# Changing a minibinder against an Agrococcus single-stranded DNA-binding protein

The binder covers a surface of β-strands and adjoining loops on the single-stranded DNA-binding protein from Agrococcus, where arginines and glutamates lie among exposed aromatic and aliphatic side chains. It is a 91-residue minibinder with four helices.

Target sequence: MNDIITVVGNAATQPEAIQTSTNKSLTRLRVASPKRRFNPERNQWEEVSTNWFTVRAWGKLAEHVKASVQKGQQLIVQGRLKIETNKAENGTTYTNVSIDADTVGVSLQFGTASFQRAATTTAATGESDWARPDDAAEVDRGDPVPVGAEEAPPF

Starting binder sequence: GYNINEMNMSDEEDRFRLADAFELIEILGKTEEDRKIIMKFYGLTKKQYDKKYKRMKKIKKKYNAKSSGVFYYMVDKEPDKLIELYKEILQ

In silico complex, binder last:
Amino acid sequence: MNDIITVVGNAATQPEAIQTSTNKSLTRLRVASPKRRFNPERNQWEEVSTNWFTVRAWGKLAEHVKASVQKGQQLIVQGRLKIETNKAENGTTYTNVSIDADTVGVSLQFGTASFQRAATTTAATGESDWARPDDAAEVDRGDPVPVGAEEAPPF
Amino acid sequence: GYNINEMNMSDEEDRFRLADAFELIEILGKTEEDRKIIMKFYGLTKKQYDKKYKRMKKIKKKYNAKSSGVFYYMVDKEPDKLIELYKEILQ
């Protein structure tokens, strides 16, 4: 069973992407999620801690994160949470928290964005209007539609 | 890629990049082809790669660590030890 988490945080590093020898993409970045608390004596919000996450993305998501995310942007990250806690030989306890991302979004809290639909990996022509007017008949053959929207994503 | 010789260890972001290199070695360093990709990505010689791998194993054993996550802990809690590790790798 996977523990799913959604976090909002800032890209603290530039996304670093690498392509494996089997042409699978991996992109990683650090995400900082500051925690704030109201201080009633000073009547103001104060930052009291920061949660750090190592965020990993694979495949097409990795390519899109590399192309779209810049250091300093606020992100919404949802994925599978992994926590490692160990006790070192000298008695020190450490904890590392990471997210294998299922999706990543750039937050619009502080800015605007534009969206560009990704091309398919088969190098199909840009628009999908190459289909004949009778494409509905081919859809009626019952071929499963791949996971993910064929055209524009829902907003 | 990112050249290890250009890291500035007084910059916390570059300390995270060093920890990232250890994680890539752990995740991808199981085949000769992926090791070559990592070496090219970071500008590592084979000697430097082997030294990073050996140091990674030593640190993981010292911390009883299951994964390279210990290096991110070092960025946050023991940065001076991570800086010393960087200097050793460049020798």

Every structure here is predicted, and every outcome comes from comparing computed interfaces, with nothing measured. Each step alters the working design, meaning the best so far, and is judged against it.

## Step 1: I59E

Binder Ile59, in helix 3, has no steady contact with the target. With glutamate there the design ranks better, and I59E is carried forward. Glu59 makes no steady contact either, but binder Asn64 gains a hydrogen bond to the backbone of target Lys87, while binder Glu23 stops packing against target Arg28. The benefit is presumably indirect.

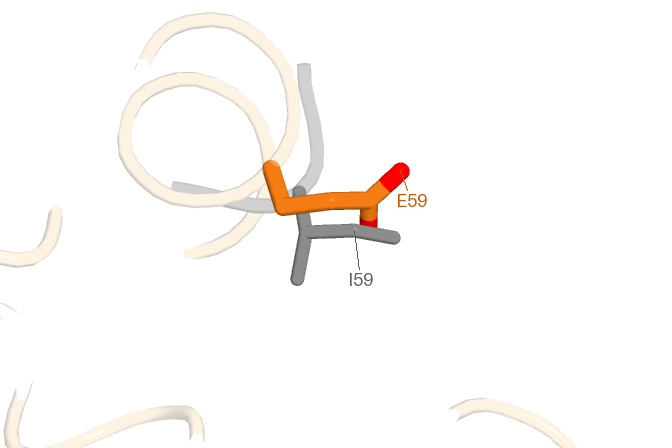
I59E, with no target residue near enough to draw; close-ups show the old side chain in gray, the new in orange and target residues in blue. Here and below, any dashes link polar atoms that lie close in one sampled model; the text goes by what most predictions agree on, which may be fewer bonds.

## Step 2: Y2W/L28Y/D34E

The binder's N-terminal Tyr2 hydrogen-bonds to target Glu16, its helix 1 Leu28 rests on Thr20, and its helix 2 Asp34 hydrogen-bonds to the side chain and backbone of Ser21. The variant scores far below the working design. Trp2 keeps its bond and Tyr28 adds target Ile18 and Leu26, but Glu34 only grazes Thr20 and Ser21. The longer acid may overshoot the serine, though no change is isolated.

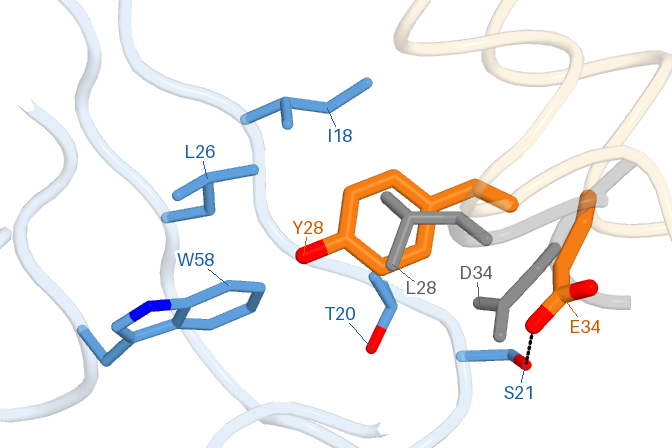
L28Y and D34E beside target Ile18, Thr20, Ser21, Leu26 and Trp58.

## Step 3: N64P

Binder Asn64, in the loop after helix 3, bonds to the backbone of target Lys87. The calculation strongly disfavors proline and cannot place the binder reliably. Proline donates no hydrogen bond and restricts the backbone, either of which could unsettle this loop.

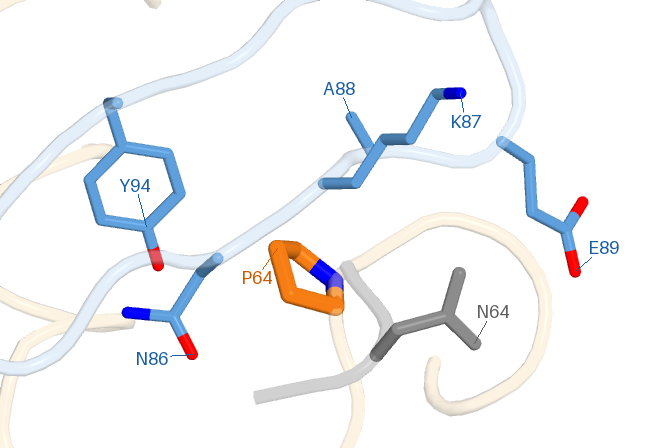
N64P near target Asn86, Lys87, Ala88, Glu89 and Tyr94.

## Step 4: E13N

In helix 1, binder Glu13 touches target Thr13, hydrogen-bonds to the Gln14 backbone and forms a salt bridge with Lys71, though it lies near the like-charged Glu16. Asparagine ranks worse. It merely brushes target Ala12, Thr13 and Lys71, probably lacking the reach and charge to hold them.

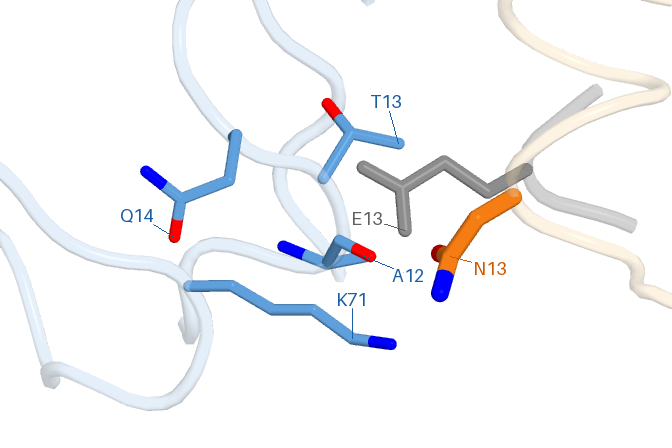
E13N with target Ala12, Thr13, Gln14 and Lys71.

## Step 5: Y63F

Binder Tyr63, in helix 3, lies against target Ala88 and Tyr94. Without its hydroxyl, the design is less likely to bind, by the model. Phe63 keeps both contacts, yet binder Tyr2 and Asn64 lose their hydrogen bonds and binder Tyr72 leaves target Thr54. The local packing does not explain these losses.

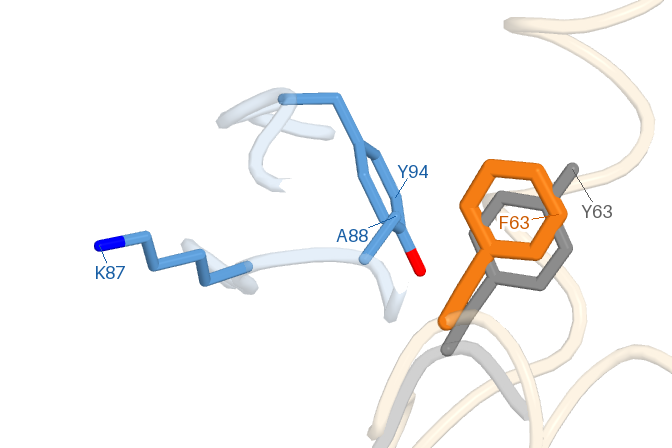
Y63F against target Lys87, Ala88 and Tyr94.

## Step 6: D20N

Binder Asp20, in helix 1, meets target Arg28 through a salt bridge, packing and a hydrogen bond from its own backbone. The amide ranks far better, and D20N joins the working design.

Asn20 gives up the salt bridge, keeps the other Arg28 contacts and hydrogen-bonds to target Glu16. Binder Phe16, Phe41 and Tyr42 gain packing with target Arg28, Ala17 and Glu16 respectively, although Tyr2 loses its hydrogen bond. An acid beside Glu16 probably costs more than the salt bridge returns, whereas an amide of similar size suits both neighbors.

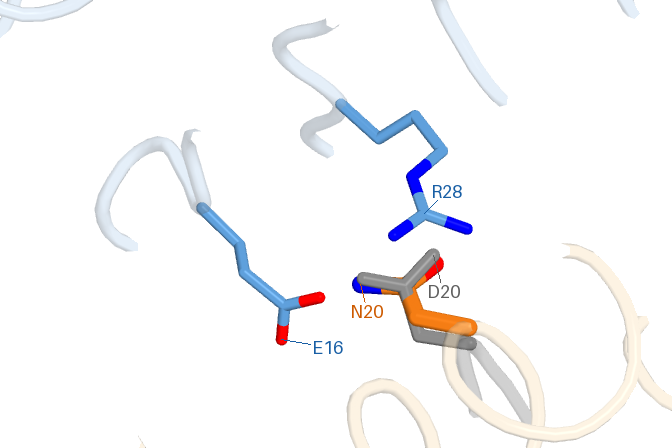
D20N with target Glu16 and Arg28.

## Step 7: E13F

Binder Glu13 still engages target Thr13, Gln14 and Lys71. Phenylalanine here scores far below the working design. The ring lies on Thr13 and Gln14 without either polar link, and binder Leu28 loses target Trp58. As with asparagine, the missing carboxylate seems to matter.

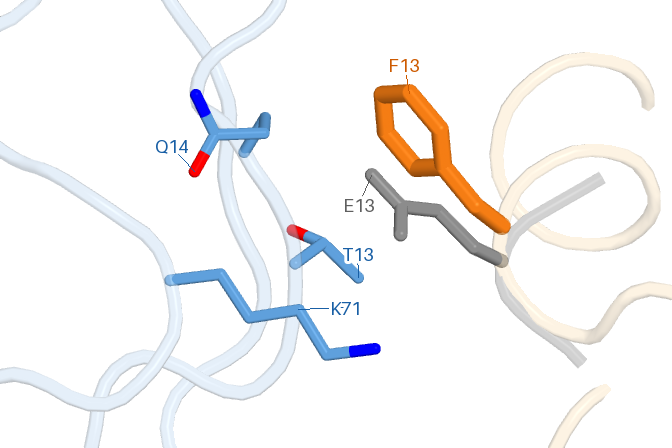
E13F beside target Thr13, Gln14 and Lys71.

## Step 8: A65Y

Ala65, in the binder loop after helix 3, only skims target Glu84, Asn86 and Tyr94. Tyrosine ranks far worse, and no dependable binding arrangement emerges. There may simply be no room for a ring.

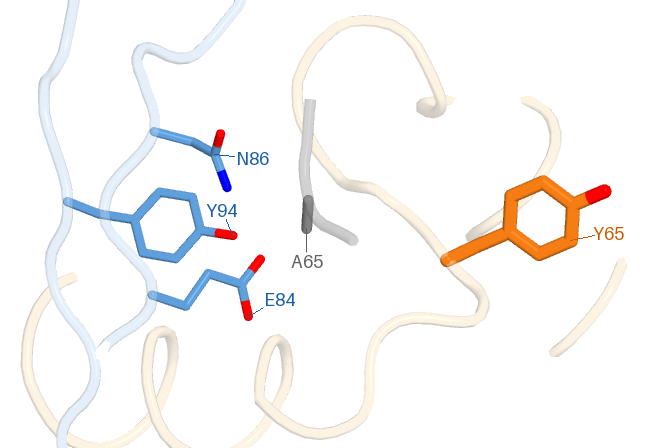
A65Y laid onto the earlier pose, near target Glu84, Asn86 and Tyr94.

## Step 9: E23F/E33K/D76P

The binder's Glu23 (helix 1) pairs with target Arg28 and Arg56, its Glu33 (helix 2) touches Ser21, and its Asp76 (helix 4) pairs with Arg30. The combination is heavily disfavored, leaving the binder's position uncertain. Removing the arginines' partners is a plausible cause, as is putting proline in a helix; these cannot be separated.

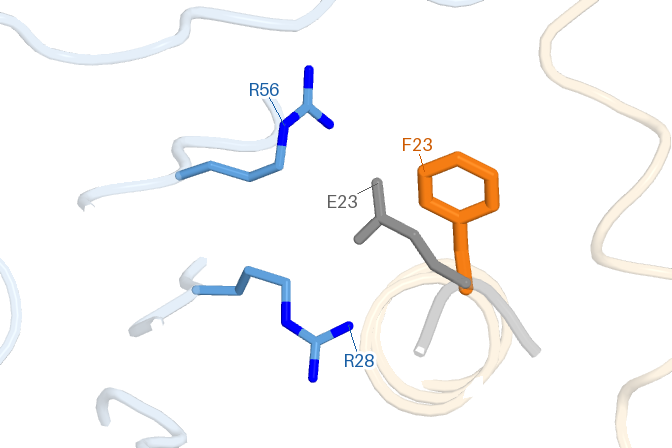
E23F overlaid on the earlier pose, with target Arg28 and Arg56.

## Step 10: K62A/V70I/Y73H

Binder Lys62, in helix 3, shares a backbone hydrogen bond with target Glu89, while Val70 and Tyr73 of helix 4 press on target Tyr94. By the model, this variant is far less likely to bind. It has no reliable placement. Disturbed packing around Tyr94 is one possibility, but no single change can be blamed.

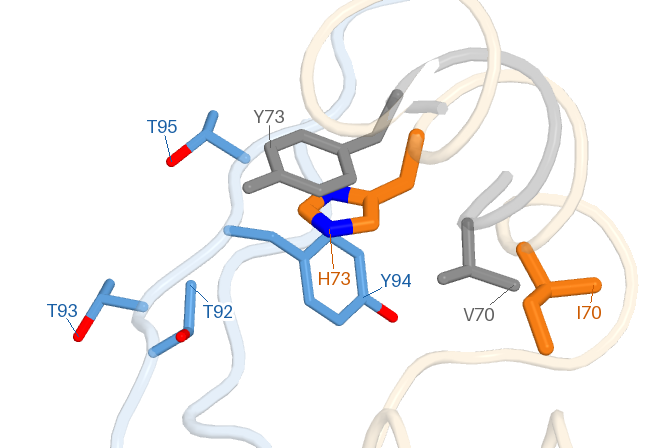
V70I and Y73H on the earlier pose, beside target Thr92 through Thr95.

## Step 11: F41K

Binder Phe41, in helix 2, covers target Glu16, Ala17 and Ile18. Lysine ranks far worse, despite a new salt bridge to Glu16 and a hydrogen bond to the Ala17 backbone. Packing against Ala17 goes, as does binder Leu28's contact with target Trp58. The polar gains apparently cannot replace a broad ring lying across the strand.

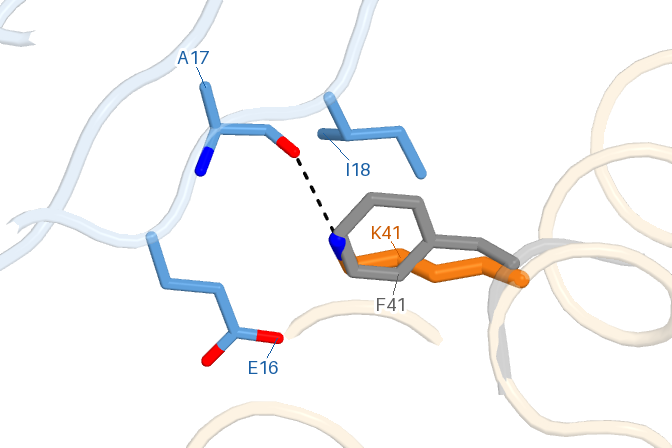
F41K over target Glu16, Ala17 and Ile18.

## Step 12: Y72S

In helix 4, binder Tyr72 rests against target Thr54. With serine, the variant scores far below the working design, and the model cannot settle on a complex. So short a side chain probably leaves a gap over the strands.

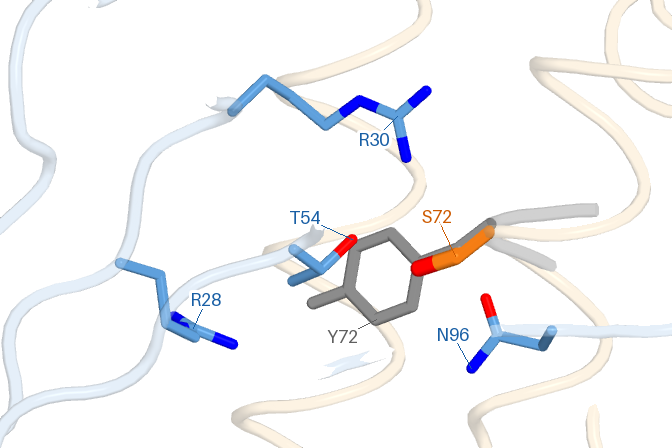
Y72S superposed on the earlier pose, with target Arg28, Arg30, Thr54 and Asn96.

## Step 13: S67K

Binder Ser67, in the loop before helix 4, hydrogen-bonds to target Glu84. Lysine is strongly disfavored by the calculation. It hardly meets Glu84 or Tyr94; binder Lys66 also loses its backbone bond to Glu84, and Leu28 leaves target Trp58. A short donor seems to suit this glutamate better than a long, oppositely charged chain.

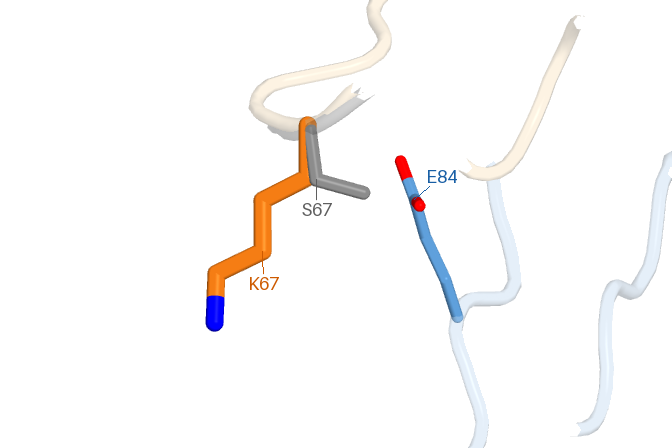
S67K beside target Glu84.

## Step 14: F16W

Binder Phe16, in helix 1, contacts target Thr13, Arg28, Leu29, Arg30 and Thr54. Tryptophan ranks about level and is not kept. Trp16 retains most of the packing and hydrogen-bonds to Thr54, while binder Glu13 loses its bond to target Gln14. Gain and loss may cancel.

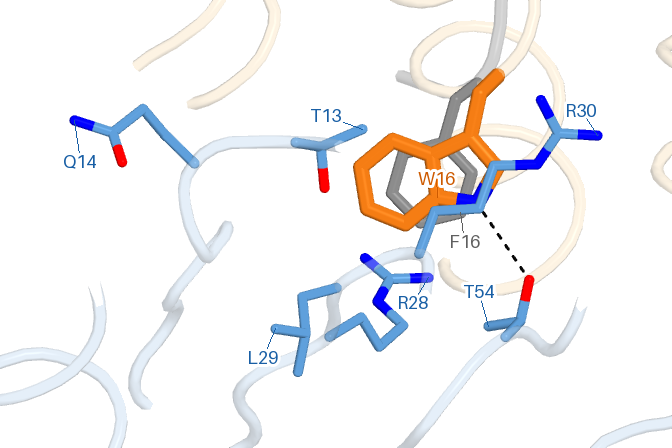
F16W among target Thr13, Arg28, Leu29, Arg30 and Thr54.

## Step 15: F16N/K52V/R55L

Binder Phe16 occupies that same patch, whereas Lys52 and Arg55, in helix 3, have no steady target contact. The variant scores above the working design, and all three changes are kept. Asn16 touches only target Thr13 and Arg30, and binder Tyr72 gains packing with Arg30. The ring appears dispensable in this combination, but the gain could come from asparagine or indirectly from helix 3.

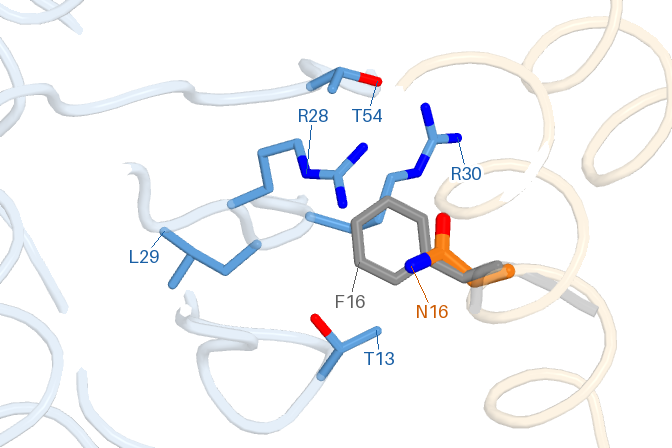
F16N among target Thr13, Arg28, Leu29, Arg30 and Thr54.

## Step 16: Y42D/A65Y/Y73R

Binder Tyr42, in helix 2, hydrogen-bonds to target Glu16 and Arg28. Binder Ala65 skims target Glu84, Asn86 and Tyr94, and binder Tyr73 leans on Tyr94. Together the changes rank far worse, with no trustworthy pose. A65Y was strongly disfavored alone and may suffice, though an acid near Glu16 and a lost ring at Tyr94 could contribute.

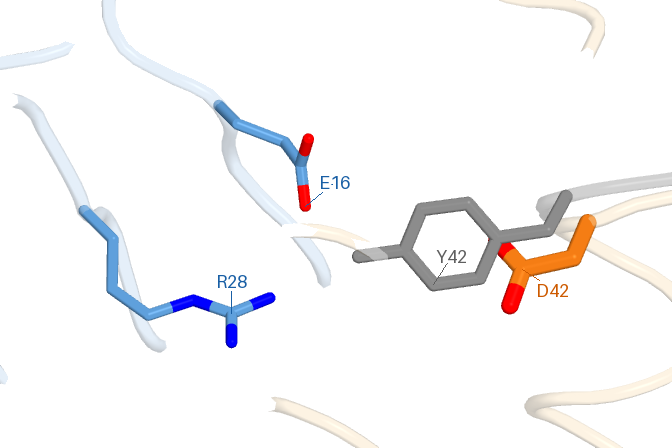
Y42D laid onto the earlier pose, with target Glu16 and Arg28.

## The resulting design: F16N/D20N/K52V/R55L/I59E

The best design is that of step 15. It ranks far better than the start, and its interface is predicted with confidence.

Final binder sequence: GYNINEMNMSDEEDRNRLANAFELIEILGKTEEDRKIIMKFYGLTKKQYDKVYKLMKKEKKKYNAKSSGVFYYMVDKEPDKLIELYKEILQ

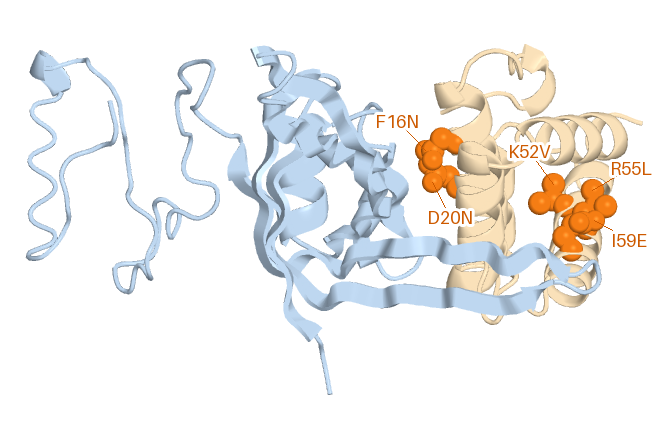
The whole complex, with the target pale blue, the binder pale orange and side chains that differ from the start as orange spheres.

## What this target wants from a binder

Around target Glu16 and Arg28, the predictions favor a neutral amide at binder position 20, the clearest single gain, with Tyr42 bonding alongside. They favor glutamate at binder position 13, reaching target Lys71 and the Gln14 backbone, and aromatic rings at 41 and 72, over target Ile18 and Thr54. Position 16 is more tolerant.

Near target Glu84, Lys87 and Tyr94, the predictions favor binder Tyr63, a hydrogen-bonding Asn64, a small Ala65 and a short donor at Ser67. The modelled interface also uses binder Glu23 and Asp76 against the arginines, Asp34 at target Ser21, and Val70 and Tyr73 on target Tyr94, although these were changed only in groups.

The calculations argue against an acid at binder position 20, proline or bulky side chains in the loop before helix 4, and trading the ring at 41 for a salt bridge.